A tyrosine on one of the target's strands offers a binder two things at once: a ring to lie against and a hydroxyl for hydrogen bonding. The target is a DUF4348 domain-containing protein from Chitinophaga, possibly just one domain of it, and the binder is a helical minibinder of 94 residues.

Target: MKCGLLSLFLCLLLLGGKAQMPDEPALKEFEAFWKKLYTAIIKKDYSAVSQYIEFPLVVKENLADTSVQIIHKEEFSKFFNIYLALPTAETFPNKYELLRARKSLTDDDLALLSDDSATIGDFEFQKIDGEWKLVYLYATDAPSAIF

Starting binder: DEAVRRRIKRIAERIRIRIIALHRFIRVLRKRAKRSGRERRERYRERYRQASRKLRRAEILLFEARRSDPERAFRLLDEIERLLDEIDELLEDV

Structure prediction before any mutation:
């Protein structure tokens, strides 16, 4: 009954109403992780920040850009300090001030959160060996040659 | 020598386009999984994790290929295409 399978698939697509959250323990785990990382970033404690990075960090200027850059642990503090100073297209003067303004996860952040993946602003996270890590940074406004 | 470098650039650009498409596809699949029942989410979770790890590795290898002599670049590009084919297989019936 091929028609039944296709109809069922289409019905499932149409039933996609509210986004479902990860289960409560997974959400709490990610929120605890984000709070620690956020705090380290705001303090500019780059040694602490680096503990949450899956090295080498892959930096992408945008999805269509050829300038994927690889940041190793030894380069991270210098790279991230430069990143935080980059201008934004929004009302905030730089990435640091933009991050300072978003202490809590937004509804858009929660919509992208799963048991093993999350995206918050320029940051993409994955759960690796049971631990949340930053795996991608999207630095669309940065010249790749500086890094 | 110039022709070889142009060929490497063409292959790398094709790979980059596949990588971008797979990033978007995996994001769509994860969003759909959130709306699915628990059984379906759990059934495919490991596939999404493996696909994501392979995709990240492919990006790292692409960076290395662009910094390599032609012989090494071709070997890395071949490995990348194998990784992308494996991702396609992981996601084939999701």
């Amino acid at each position: 009954m091929k028609c039944g399978l296709l109809s069922l698939f289409l019905c499932l697509l149409l039933l996609g109403g509210k986004a479902q959250m990860p289960d409560e323990p997974a959400l709490k785990e990610f929120e605890a992780f984000w709070k620690k990382l956020y705090t380290a970033i705001i303090k500019k404690d780059y040694s602490a920040v680096s503990q949450y990075i899956e090295f080498p960090l892959v930096v992408k200027e945008n999805l269509a850009d050829t300038s994927v850059q690889i940041i190793h642990k030894e380069e991270f503090s210098k790279f991230f300090n430069i990143y935080l100073a980059l201008p934004t297209a929004e009302t905030f003067p730089n990435k640091y001030e933009l991050l300072r303004a978003r202490k809590s996860l937004t509804d858009d952040d929660l919509a992208l959160l799963s048991d093993d993946s999350a995206t918050i602003g320029d940051f993409e996270f994955q759960k690796i060996d049971g631990e949340w890590k930053l795996v991608y940074l999207y630095a669309t406004d940065a010249p790749s040659a500086i890094f | 020598d110039e022709a070889v470098r142009r060929r490497i650039k063409r292959i790398a650009e094709r790979i980059r386009i596949r990588i971008i498409a797979l990033h978007r596809f995996i994001r769509v699949l994860r969003k759909r999984a959130k709306r699915s029942g628990r059984e379906r989410r759990e059934r495919y979770r490991e596939r999404y994790r493996q696909a994501s790890r392979k995709l990240r590795r492919a990006e790292i290898l692409l960076f290395e290929a662009r910094r390599s002599d032609p012989e090494r670049a071709f070997r890395l590009l071949d490995e990348i295409e194998r990784l992308l084919d494996e991702i396609d297989e992981l996601l084939e019936d999701v």

That tyrosine is the target's Tyr136. Every structure and outcome here is a computed prediction, untested in the laboratory. Each step makes swaps in the reference, the best binder so far, and is judged against it.

## Step 1: K34Q/R56I

Problem: Binder Lys34, on helix 1, hydrogen-bonds to the backbone of target Leu110, Ala111 and Leu113. Binder Arg56, on helix 2, bonds to the backbone of target Glu54 and Pro56 and lies against Tyr136. After K34Q/R56I, how well does this binder bind?

Solution: Probably far less well, and the reference stays. The variant has no reliable modelled placement. Both swaps remove a long, positive side chain suited to backbone carbonyls, so either could be responsible.

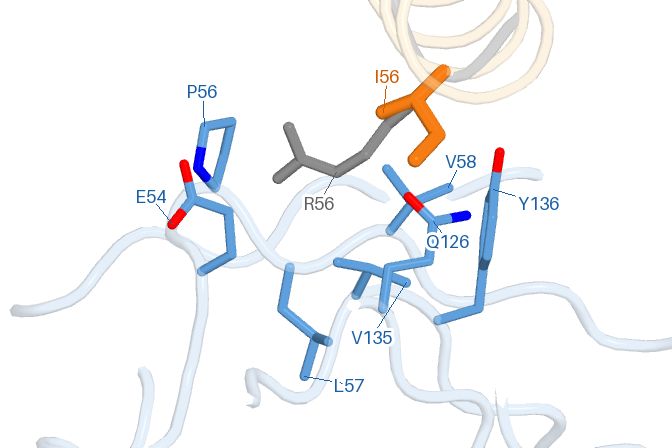
R56I near target Glu54, Pro56 and Tyr136, with the variant laid onto the earlier pose, the old side chain gray, the new one orange and target residues blue. Only one of the repeated predictions is pictured each time, with dashes for its possible hydrogen bonds; only those that persist from model to model count as bonds in the text.

## Step 2: K34R/R45V

Problem: Binder Lys34 holds the target backbone around Leu110, while binder Arg45, on helix 2, forms a salt bridge with target Asp115. Tighter or looser binding after K34R/R45V?

Solution: Much looser, the prediction says, so both swaps are dropped. The docking is too uncertain to read. Arginine keeps the charge at 34, but its broad tip may fit poorly where a compact amine sat. Valine also gives up the salt bridge.

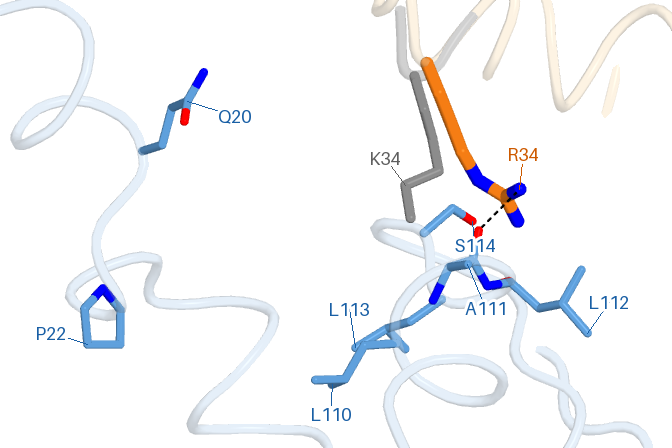
K34R beside target Leu110, Ala111 and Leu113.

## Step 3: R27A/K34E

Problem: On helix 1, binder Arg27 pairs with target Glu124 and hydrogen-bonds to Tyr138, and binder Lys34 has its backbone bonds. Does R27A/K34E leave binding intact?

Solution: No, predicted binding is badly impaired, and the reference stands. No dependable pose emerges. Alanine cannot reach Glu124, and glutamate would point a negative charge at carbonyl oxygens. Either may explain the fall.

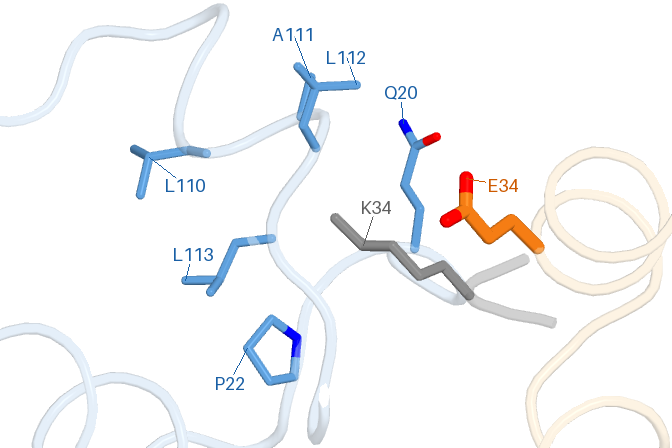
K34E near target Leu110, Ala111 and Leu113.

## Step 4: R27Q/R41F

Problem: Binder Arg27 bridges to target Glu124, and binder Arg41, on helix 2, hydrogen-bonds to target Gln20. True or false: R27Q/R41F makes the binder a weaker binder of the target.

Solution: True, it is predicted to be weaker and is set aside. Its position on the target is again uncertain. Losing positive charge beside an acidic surface may be costly, even with Lys34 untouched.

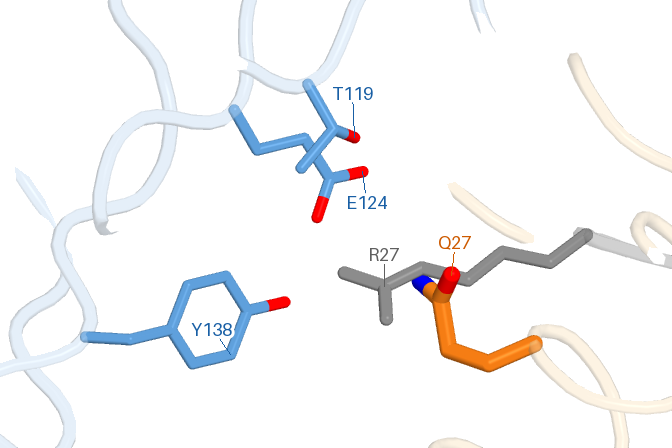
R27Q near target Thr119, Glu124 and Tyr138.

## Step 5: E13Y/R16Y/K34R

Problem: On helix 1, binder Glu13 has no lasting partner, Arg16 bonds to the backbone of target Ala64 and rests on Thr66, and Lys34 holds the backbone around target Leu110. Is E13Y/R16Y/K34R likely to make the binder stickier toward the target?

Solution: No, likely much less sticky, so the starting design remains the reference. There is no trustworthy pose to inspect. Every variant lacking Lys34 has fallen sharply, which suggests it matters, though it is never swapped alone.

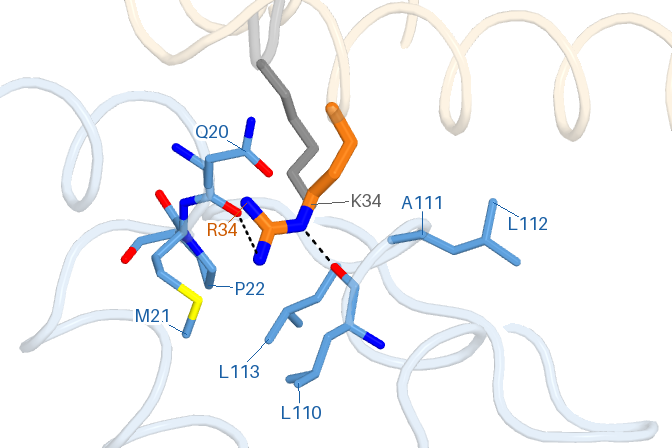
K34R among target Gln20, Pro22 and Leu110 to Leu113.

## Step 6: R24Y/R35E

Problem: On helix 1, binder Arg24 only grazes target Leu63, and binder Arg35 brushes target Gly17. After R24Y/R35E, how well does this binder bind?

Solution: Probably better than before, and this becomes the reference. Tyr24 settles against target Leu63, while Glu35 finds no regular partner. Binder Arg56 gains contact with target Val58, although binder Ile20 leaves Leu63 and Arg16 loses its backbone bond. An aromatic ring plausibly covers a leucine better than arginine does, but the swaps share the credit.

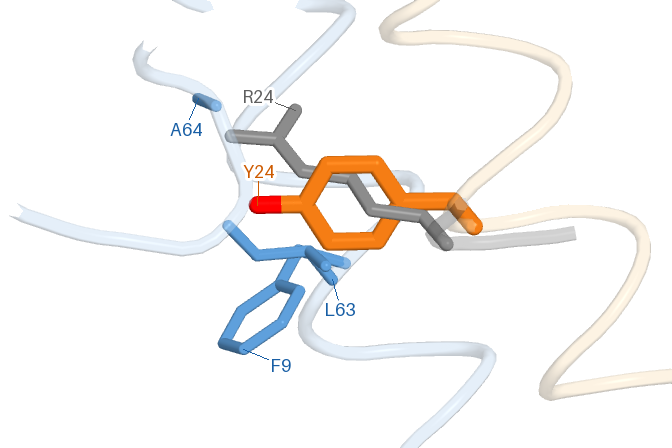
R24Y beside target Phe9, Leu63 and Ala64.

## Step 7: R49S/R53Q

Problem: On helix 2, binder Arg49 now only skims target Asp116 and Lys127, and binder Arg53 touches nothing consistently. Tighter or looser binding after R49S/R53Q?

Solution: Much tighter in the prediction, and both swaps carry forward. Ser49 stays marginal, while Gln53 lies against target Ile128. Binder Arg41 gains a salt bridge to target Asp115, and binder Arg45 and Ile60 meet target Asp116 and Ile70 respectively. Shedding bulky, underused arginines near target Lys127 may let the helix seat better.

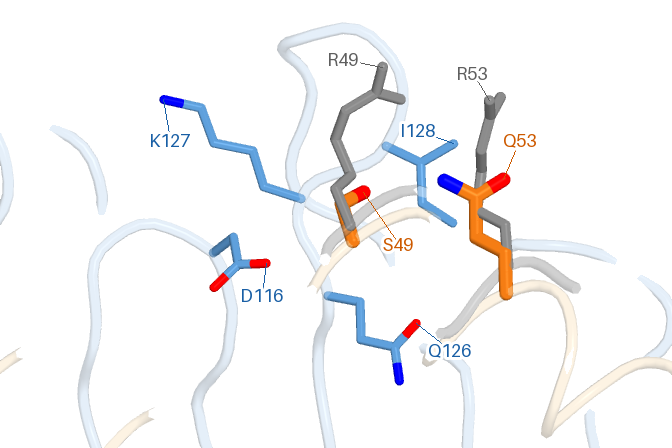
R49S/R53Q near target Asp116, Lys127 and Ile128.

## Step 8: R27K/K31R

Problem: Binder Arg27 rests on target Leu63 and pairs with Glu124. A turn along helix 1, Lys31 bonds to the backbone of target Leu15. Does R27K/K31R leave binding intact?

Solution: No, it impairs predicted binding and is not kept. Lys27 retains the salt bridge but leaves Leu63, and Arg31 trades the backbone bond for contact with target Leu13. The packing just gained by binder Arg45 and Ile60 disappears. Preserving charge seems insufficient when shape changes.

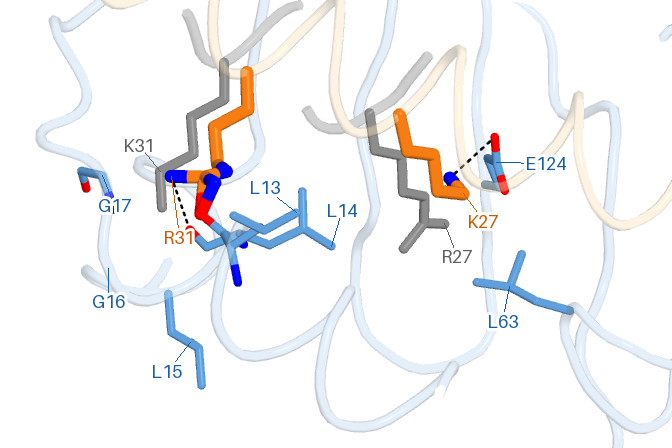
R27K/K31R with target Leu13, Leu15, Leu63 and Glu124.

## Step 9: E59D/D88A

Problem: Binder Glu59, on helix 2, pairs with target Lys60 and both bonds to and lies against Tyr136. Binder Asp88, on helix 3, has no stable target contact. True or false: E59D/D88A makes the binder a weaker binder of the target.

Solution: True, it is predicted to be far weaker, and the reference holds. Asp59 keeps both polar links but loses the packing, while Ala88 remains unengaged. Binder His23 gains a bond to Tyr136, but binder Arg56 loses one to target Val135 and binder Ile60 leaves target Ile70. The shorter acid may pull the helix out of position, though an effect of Ala88 on the fold is possible.

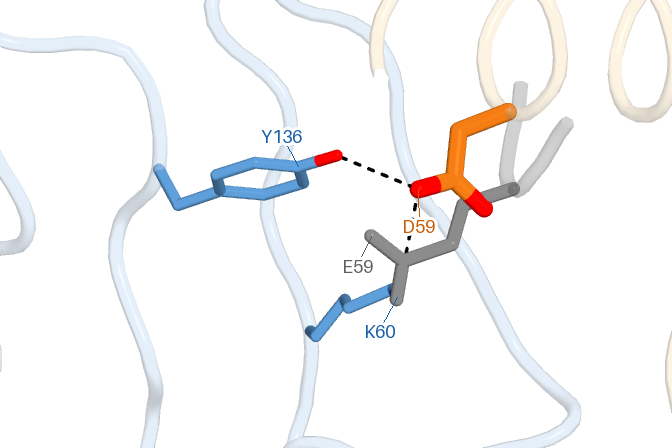
E59D beside target Lys60 and Tyr136.

## Step 10: E35A/Y48I

Problem: Binder Glu35 lightly touches target Gln20, and binder Tyr48, on helix 2, lightly touches target Asp116. Is E35A/Y48I likely to make the binder stickier toward the target?

Solution: Yes, likely stickier, giving a new reference. Both new side chains remain peripheral, and binder Ser49 replaces Arg45 in packing against Asp116. These small shifts do not really explain the gain.

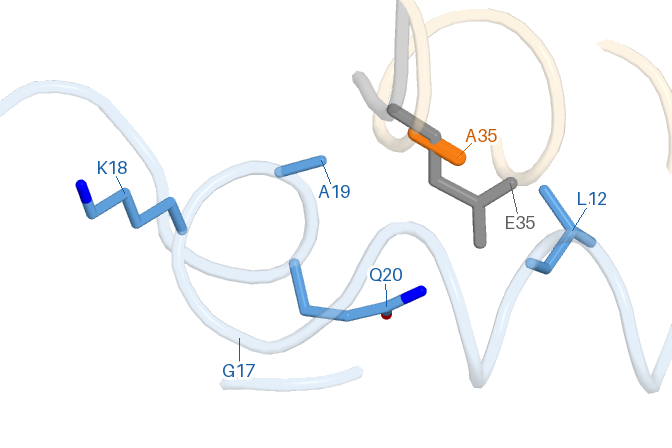
E35A near target Gly17, Ala19 and Gln20.

## Step 11: R27G/A35G/F63D

Problem: Binder Arg27 contacts target Leu63 and Glu124, binder Ala35 grazes target Ala19 and Gln20, and binder Phe63, on helix 2, covers target Val68 and Ile70. After R27G/A35G/F63D, how well does this binder bind?

Solution: Probably far less well, and none of it is kept. Gly27 loses its partners, Gly35 stays marginal, and Asp63 sets a charge against the same greasy pair. Binder Arg56 stops packing against target Glu54, and binder Arg66 loses its bond to target Thr66. The misplaced charge, the lost arginine and helix-loosening glycines could all contribute.

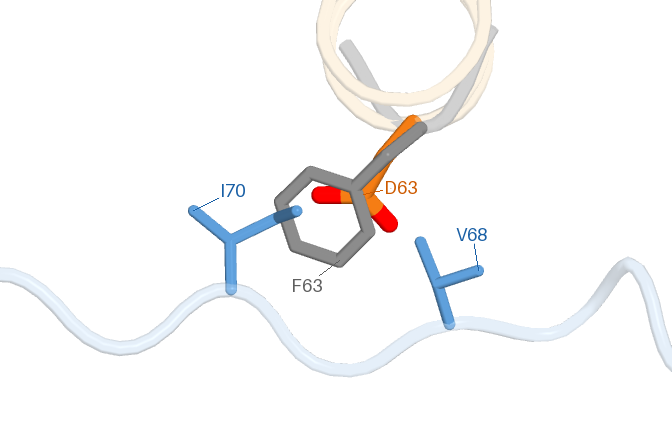
F63D against target Val68 and Ile70.

## Step 12: I48S/L55I/R66H

Problem: On helix 2, binder Ile48 skims target Asp116, Leu55 has no regular partner, and Arg66 bonds to the backbone of target Thr66. Tighter or looser binding after I48S/L55I/R66H?

Solution: Predicted to be much looser, so the reference is unchanged. Ser48 gains a hydrogen bond to Asp116 and Ile55 brushes target Tyr136, but His66 loses contact. Histidine may lack the reach, and the other two swaps may weaken the helix.

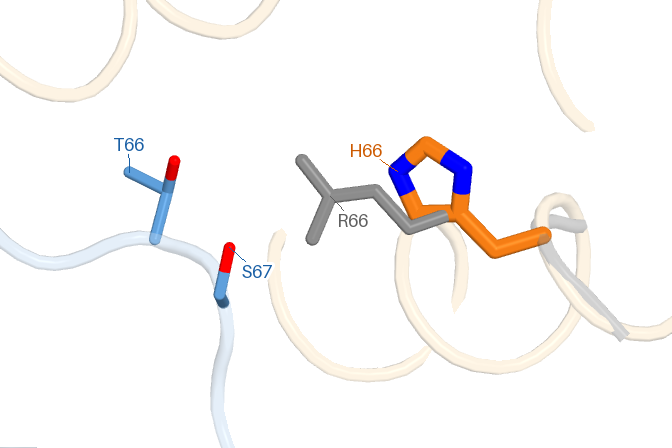
R66H near target Thr66 and Ser67.

## Step 13: I20V/F63Y

Problem: Binder Ile20, on helix 1, rests on target Ala64 and Thr66, and binder Phe63 on target Val68 and Ile70. Does I20V/F63Y leave binding intact?

Solution: Yes, predicted binding is essentially untouched, and the reference stays. Val20 keeps only Ala64, while Tyr63 keeps both partners. The ring seems to be what this nonpolar patch needs, with or without a hydroxyl.

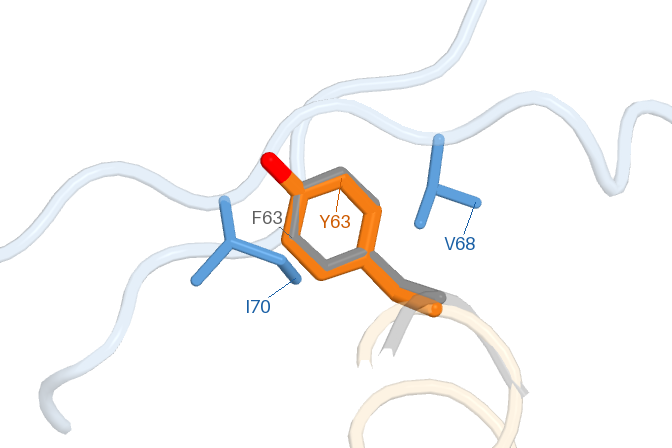
F63Y against target Val68 and Ile70.

## Step 14: I20V/Y44E/R45T

Problem: Binder Ile20 touches target Ala64 and Thr66. On helix 2, Tyr44 has no lasting contact, and Arg45 lies against target Asp115 in a salt bridge. True or false: I20V/Y44E/R45T makes the binder a weaker binder of the target.

Solution: False, it is predicted to be stronger and becomes the reference. Val20 again touches Ala64, Glu44 has no partner, and Thr45 meets target Asp116. The lost salt bridge is affordable, perhaps because binder Arg41 also serves Asp115. Step 13 hints that Val20 is neutral, but the source of the gain is unclear.

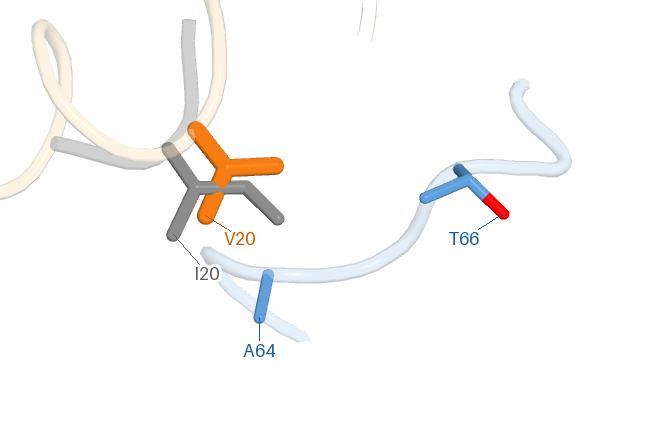
I20V beside target Ala64 and Thr66.

## Step 15: I48E/Q53F

Problem: Binder Ile48 is at the fringe of target Asp116, and binder Gln53 lies against target Ile128. Is I48E/Q53F likely to make the binder stickier toward the target?

Solution: No, likely much less sticky, and it is discarded. Phe53 leaves Ile128 and only brushes target Glu54, while Glu48 stays near Asp116, to which binder Ser49 now hydrogen-bonds. The ring may fit poorly, and the neighboring acids may repel.

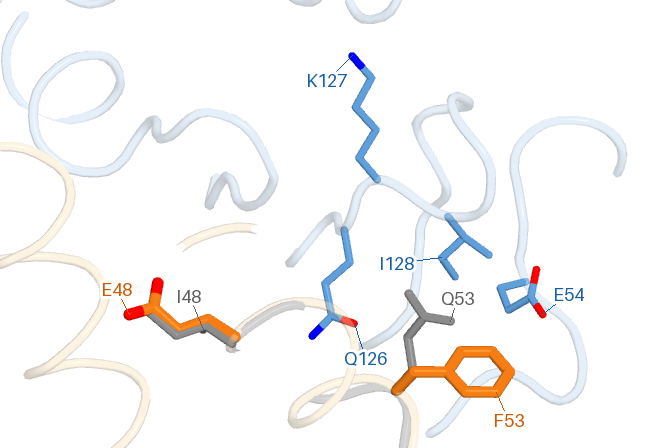
Q53F/I48E with target Glu54, Gln126, Lys127 and Ile128.

## What this target wants

The best design comes from step 14, and its predicted binding is far better than at the start. It carries I20V/R24Y/R35A/Y44E/R45T/Y48I/R49S/R53Q.

Final binder: DEAVRRRIKRIAERIRIRIVALHYFIRVLRKRAKASGRERRERETERISQASQKLRRAEILLFEARRSDPERAFRLLDEIERLLDEIDELLEDV

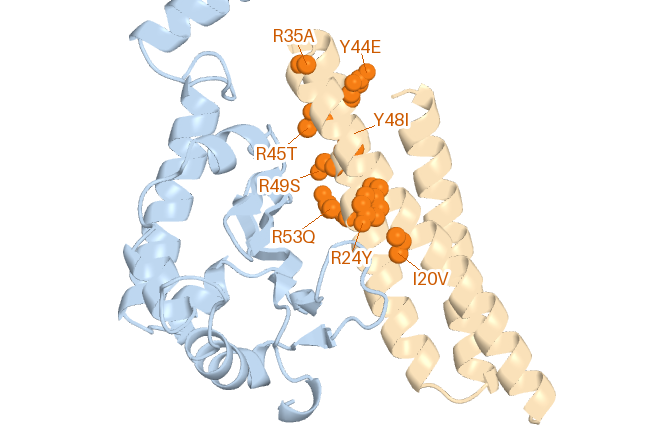
The final complex, with the target pale blue, the binder pale orange and side chains that differ from the start as orange spheres.

The predictions favor long, positive side chains facing the target's backbone: binder Lys34 at Leu110, Ala111 and Leu113, Arg56 at Glu54, Pro56 and Val135, and Arg66 at Thr66. Binder Glu59 reaches target Lys60 and Tyr136, with binder His23 alongside, and binder Arg30 and Arg41 pair with target Asp116 and Asp115 respectively.

Nonpolar patches favor close cover: binder Tyr24 and Arg27 on target Leu63, Ile60 on target Pro56, Val58 and Ile70, and an aromatic ring at 63 on target Val68 and Ile70. Modest, neutral side chains suit binder positions 45, 49 and 53.

Since swaps always come in groups, the warnings are inferences. The predictions argue against replacing binder Lys34 or Arg27, even with the same charge, against shortening Glu59 or Arg66, and against an acid at 48 or 63 or a bulky ring at 53.